Designing a minibinder against an LprI domain protein

The target is the lysozyme inhibitor LprI N-terminal domain-containing protein from Alteromonadaceae.

Target sequence: MLLLAPLASQAAPSAKDIETSCKNASTRSVTYSMCLDEKLKTTQTSYDAWIQSREIELEKVAKDTGRESIIYEFKKSNDFYKQFIESQCRRVFFENQSKGNAADRYRVCKIRQMLSRIEQMEQEAE

Starting binder: MDEEEIERLSRRNRQFFRRMMRAFESDDPGELRKDLREFAREFHDRRMRRLFGLLRQVFRTPDPSAKRIARRLLRLLRRELADQ

All structures and outcomes below are model predictions, and none comes from an experiment.

Step 1. With T61S and I69L in the binder, predicted affinity decreases relative to the starting design, which remains the reference. L69 keeps isoleucine's contacts with target A49 and W50, but the smaller S61 only grazes target T42. Nearby, binder D63 loses both T42 and its salt bridge to target K39, suggesting a loosened loop.

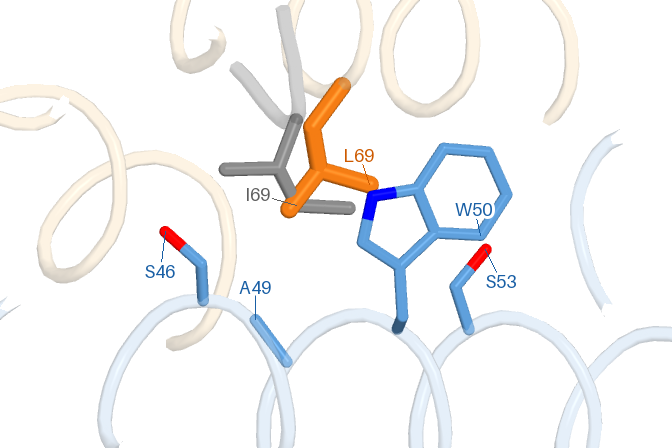
I69L near target S46, A49, W50 and S53, with the old side chain gray, the new one orange and target residues blue. Throughout, dashed lines are the polar contacts of just the one model drawn; the description keeps to bonds found in a majority of the models.

Step 2. R46M, R47L and Q57M give what is expected to be a much weaker binder, and are dropped. Binder R47 previously lay against target I56, and Q57 against target T45. The variant cannot be placed reliably on the target, so contacts do not reveal which mutation matters.

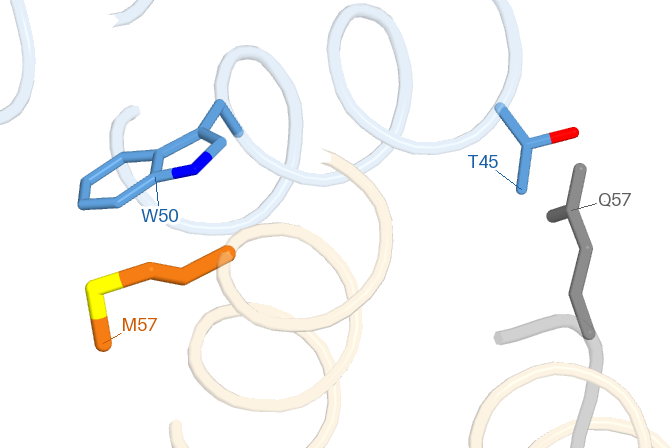
Q57M with target T45 and W50, the variant overlaid on the earlier pose.

Step 3. The variant with L54V and Q57S is inferior by the score and is discarded. In binder helix 4, valine preserves leucine's contacts with target A49 and Q52. Serine hardly reaches target T45, where glutamine rested, so position 57 may need a longer side chain.

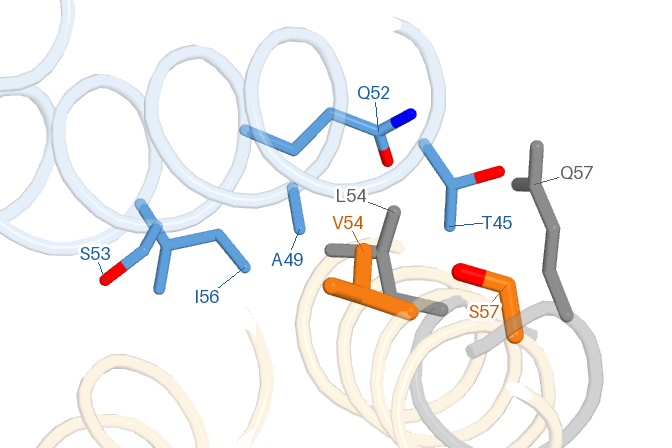
L54V and Q57S beside target T45, A49 and Q52.

Step 4. M1S, R68S and R72H increase predicted affinity, and this design becomes the reference. In helix 5, S68 replaces a salt bridge to target E122 with hydrogen bonds to E122 and W50. H72 stays against W50 and hydrogen-bonds to target E57, without arginine's positive charge near target R54. Relieved repulsion may help, though no mutation is tested alone. Position 1 has no lasting contact either way.

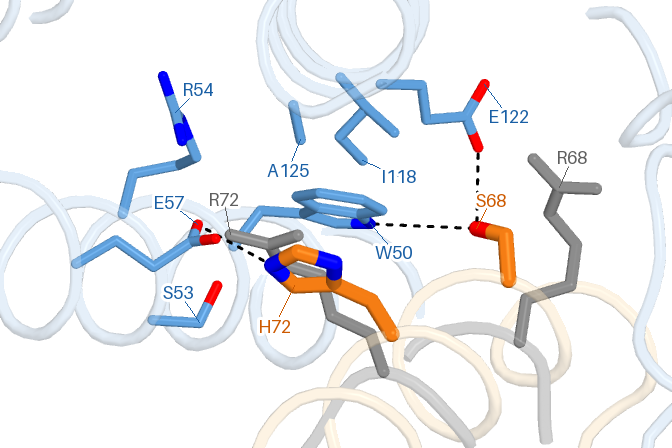
R72H and R68S among target W50, R54, E57 and E122.

Step 5. After D2N, L51S and R79N, predicted affinity falls sharply, and the reference stands. Binder D2 lay on target L4, L51 brushed target I56, and R79 paired with target E57. Asparagine cannot form that salt bridge, a possible cost, but no dependable pose emerges to check this.

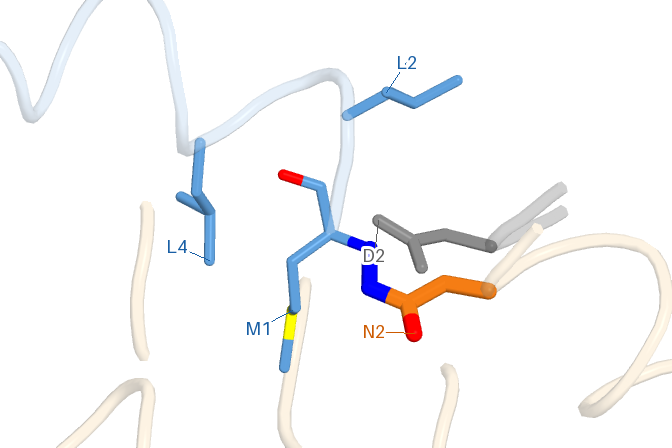
D2N near target M1, L2 and L4.

Step 6. Combining I69A with H72R yields an expected weaker binder, which is set aside. Alanine only skims target A49 and W50, where isoleucine packed. Arginine bridges to target E57 but brings positive charge back beside target R54, consistent with the repulsion suggested in step 4.

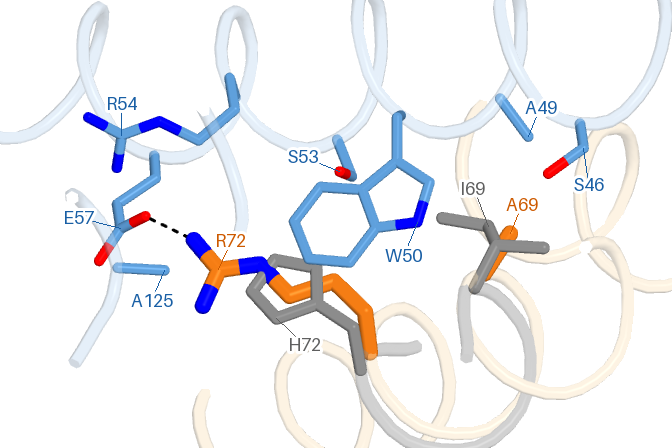
H72R and I69A facing target A49, W50, R54 and E57.

Step 7. F24L and R46T leave predicted affinity about the same, so the reference is unchanged. Binder position 24 loses contact with target L7, position 46 stops brushing target E59, and R79 loses its bridge to target E57. These losses appear tolerable.

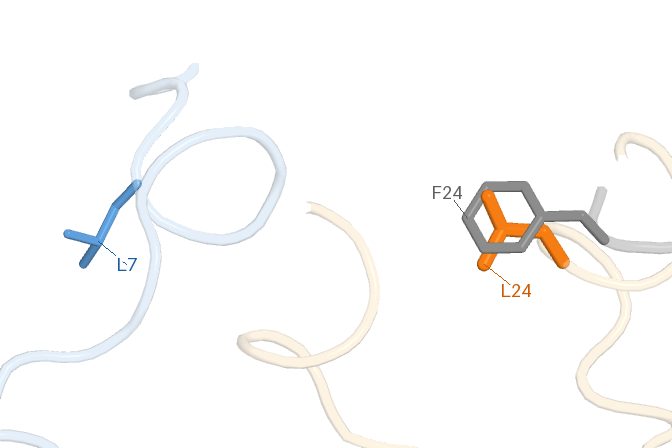
F24L beside target L7.

Step 8. With E3D and R18P, the design is comparable by the score and is not adopted. Binder E3 only grazed target M1, and neither new residue holds a contact. Proline usually disrupts helices, but this one sits in helix 2, outside the main interface.

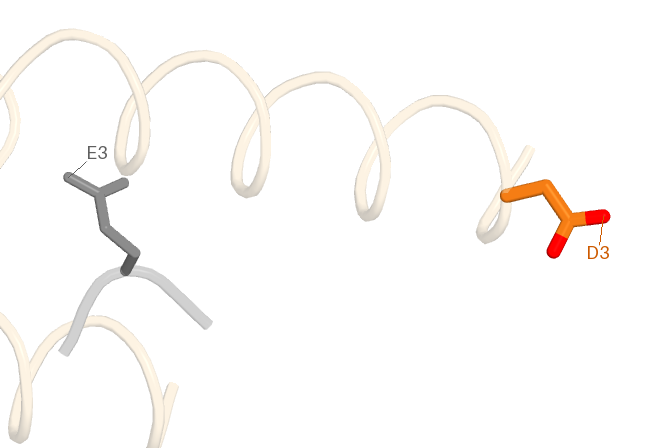
E3D, with the old binder overlaid on the new pose and no target residue close enough to draw.

Step 9. Predicted affinity hardly moves with M21V and E25Q, and neither is kept. The shorter V21 retains target L3 but loses L4, while Q25 skims target L2 and L3. Contacts between helix 2 and the target's N-terminus seem to count for little.

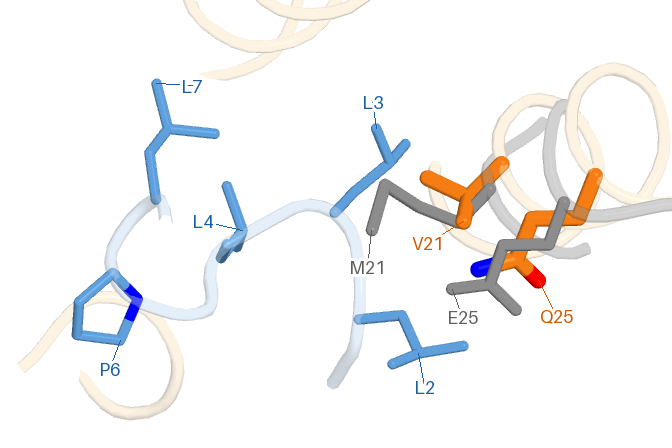
M21V and E25Q near target L2, L3 and L4.

Step 10. D63N and A66G are expected to bind about as well as the reference, which stays. Neutral N63 gives up target K39 and T42 and rests on S46, which G66 no longer brushes. Binder P64 picks up target T42 and T43, perhaps compensating.

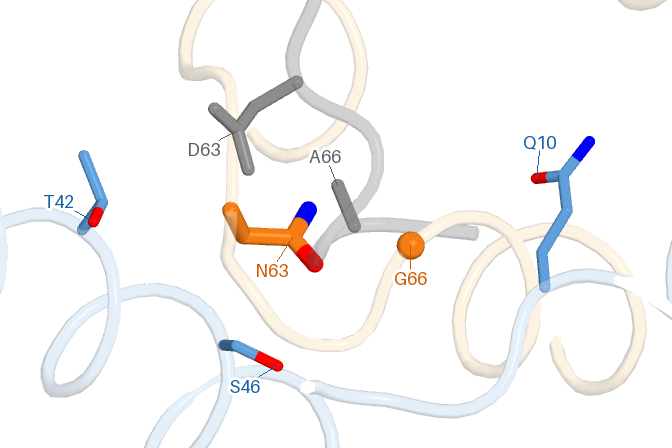
D63N and A66G near target T42 and S46, with the old binder overlaid on the new pose.

Step 11. L54P and D83E lower predicted affinity and are rejected. Leucine covered target A49, Q52 and S53, whereas proline keeps only Q52 and, lacking a backbone NH, may distort helix 4. Either acid at position 83 makes only glancing contact with target K60.

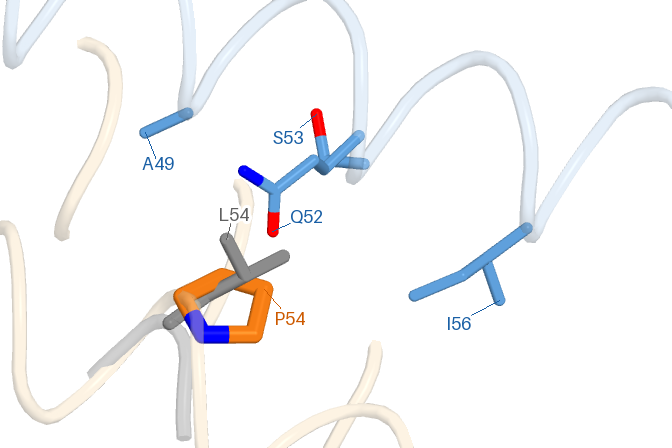
L54P opposite target A49, Q52 and S53.

Step 12. The design with Q57M and I69A is expected to be a stronger binder and takes over as the reference. Methionine's flexible, nonpolar chain lies on target T45 and A49, where glutamine had only faint contact with T45 and Q52. A69 keeps target W50, and the backbone of binder A66 now hydrogen-bonds to target S46. Alanine may let helix 5 settle closer. Both mutations appeared in earlier losing combinations, so the accompanying changes matter.

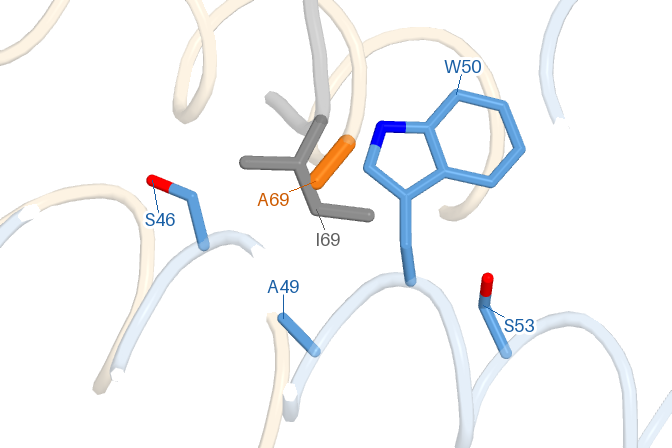
I69A beside target S46, A49, W50 and S53.

Step 13. L54V with S65H is superior by the score, and both are carried forward. V54 touches target A49 as well as Q52. Serine at position 65 hydrogen-bonded to target S46; the larger histidine rests on target A12 and I118, hydrogen-bonds to E122, and bonds to W50 through its backbone. A ring offering both packing and polar atoms plausibly suits this mixed patch, though its share of the gain is not isolated.

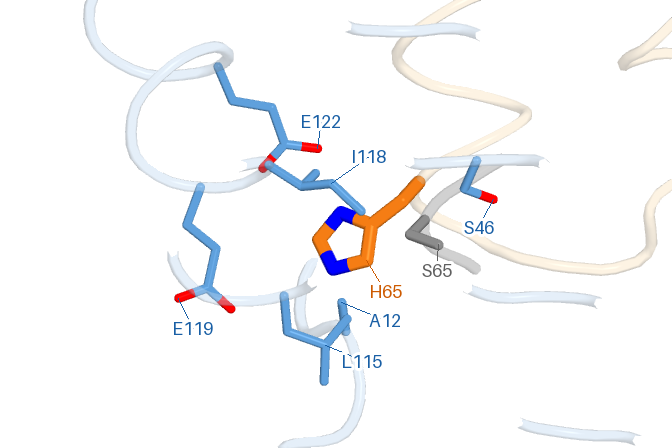
S65H among target A12, S46, I118 and E122.

Step 14. M57S, V58P and T61V decrease predicted affinity, leaving the reference in place. Serine loses methionine's contacts with target T45, D48 and A49, echoing step 3. P58 no longer brushes A49 and may strain helix 4, while position 61 shifts from target T45 to T42.

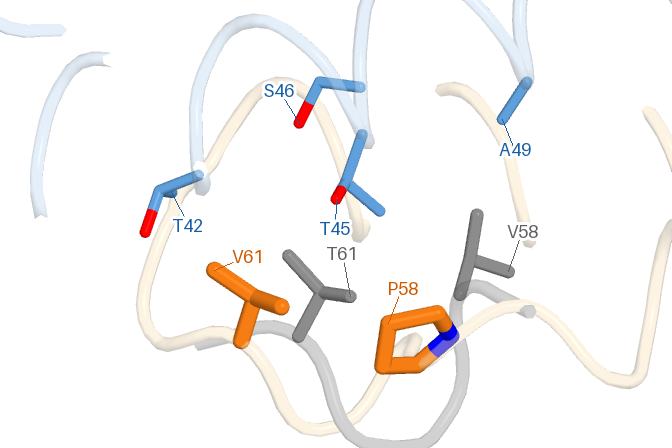
T61V and V58P near target T42, T45 and A49.

Step 15. With R56I and V58P, the binder is expected to be far weaker, and neither mutation is retained. Neither new residue makes steady contact, yet binder V54 leaves target A49 and R47 loses its hydrogen bond to the backbone of target I56. Proline disturbing helix 4 would explain losses at a distance, although R56I may contribute.

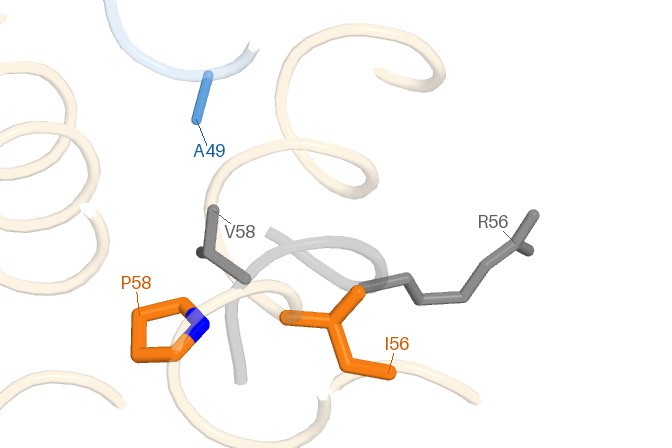
V58P and R56I, with target A49.

Step 16. Predicted affinity increases with R33E and A70I, making this the reference. Neither position, in helices 3 and 5 respectively, holds a target contact before or after. Elsewhere, binder V58, T61 and L76 gain packing on target A49, T42 and S53 respectively. The effect seems indirect, and the contacts do not establish its cause.

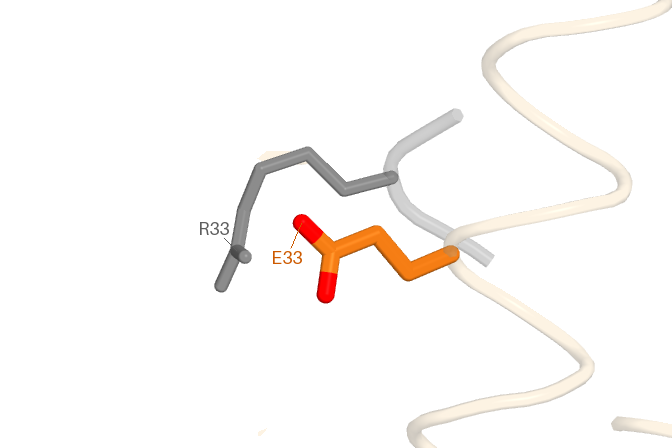
R33E, with no target residue close enough to draw.

Step 17. R47M and D63L prove far inferior by the score and are discarded. M47 touches target I56 but loses arginine's hydrogen bond to its backbone and the contact with K60. L63 keeps target T42 but cannot hydrogen-bond to S46. Nonpolar replacements may leave these polar groups unsatisfied.

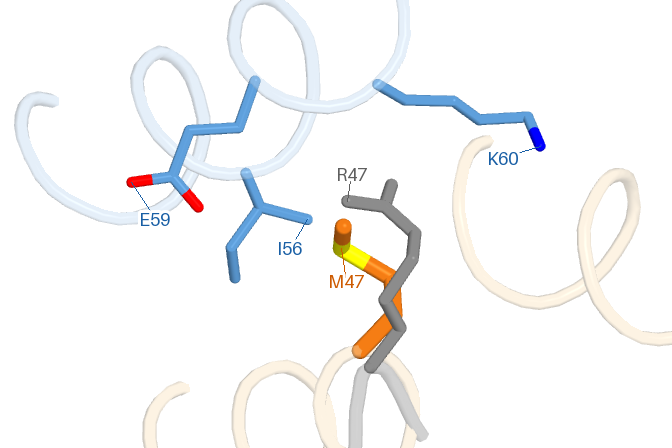
R47M beside target I56, E59 and K60.

Step 18. R50M and S68V bring no clear change in predicted affinity, so the reference holds. M50 keeps target I56 but loses the salt bridges to E55 and E59; binder R46 and R47 now pair with E59, possibly covering the loss. V68 exchanges hydrogen bonds for packing on target W50 and E122.

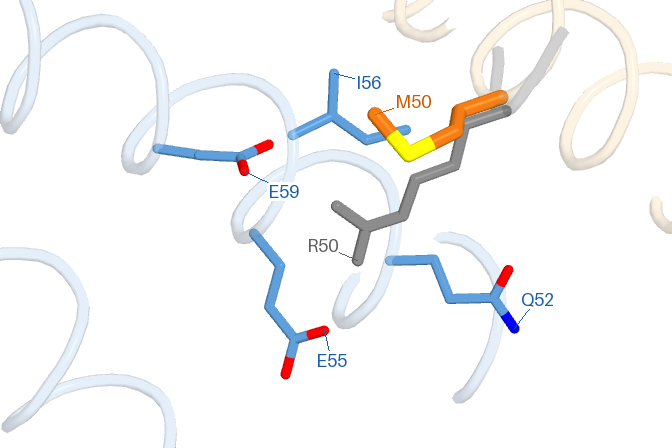
R50M near target E55, I56 and E59.

Step 19. Introducing D63T and A69M causes a large drop in predicted affinity, and both are rejected. T63 only grazes target T42 and S46, losing aspartate's hydrogen bond. M69 adds target A49 to its W50 contact, but binder V58 loses A49 and P64 loses target A12. The longer side chain may crowd its neighbours.

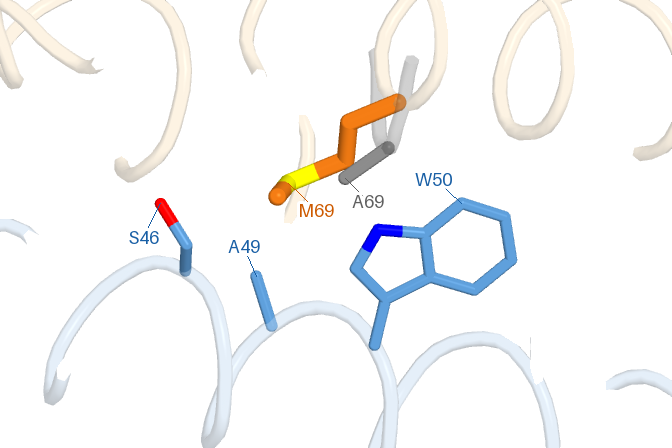
A69M beside target S46, A49 and W50.

The best design comes from step 16 and is expected to be a much stronger binder than the start. It carries M1S, R33E, L54V, Q57M, S65H, R68S, I69A, A70I and R72H.

Final binder: SDEEEIERLSRRNRQFFRRMMRAFESDDPGELEKDLREFAREFHDRRMRRLFGVLRMVFRTPDPHAKSAIRHLLRLLRRELADQ

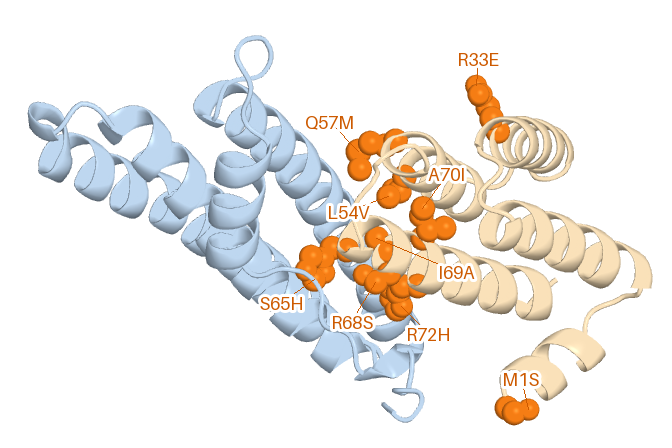
The final complex, with the target pale blue, the binder pale orange and side chains that differ from the start as orange spheres.

The predictions favor binder helices 4 and 5 lying along the target helix from T42 to K60. Most evidence comes from combined mutations, so individual preferences are inferences. On helix 4, they favor nonpolar side chains at 54, 57 and 58 around target A49, with methionine's reach at 57, and an arginine at 47 that can hydrogen-bond to the backbone of target I56. In the loop, aspartate or asparagine at 63 suits target S46.

On helix 5, they favor histidine at 65 against target A12, I118 and E122, compact residues at 68 and 69 beside target W50, and histidine at 72 between target W50 and E57. Leucines at 73 and 76 cover target S53. The salt bridges from binder R50 and R79 appear in the final model, but each can be lost with little predicted cost.

The predictions disfavor proline in helix 4, serine at 57, arginine at 72 near target R54, methionine at 69, and replacing both 47 and 63 with nonpolar residues.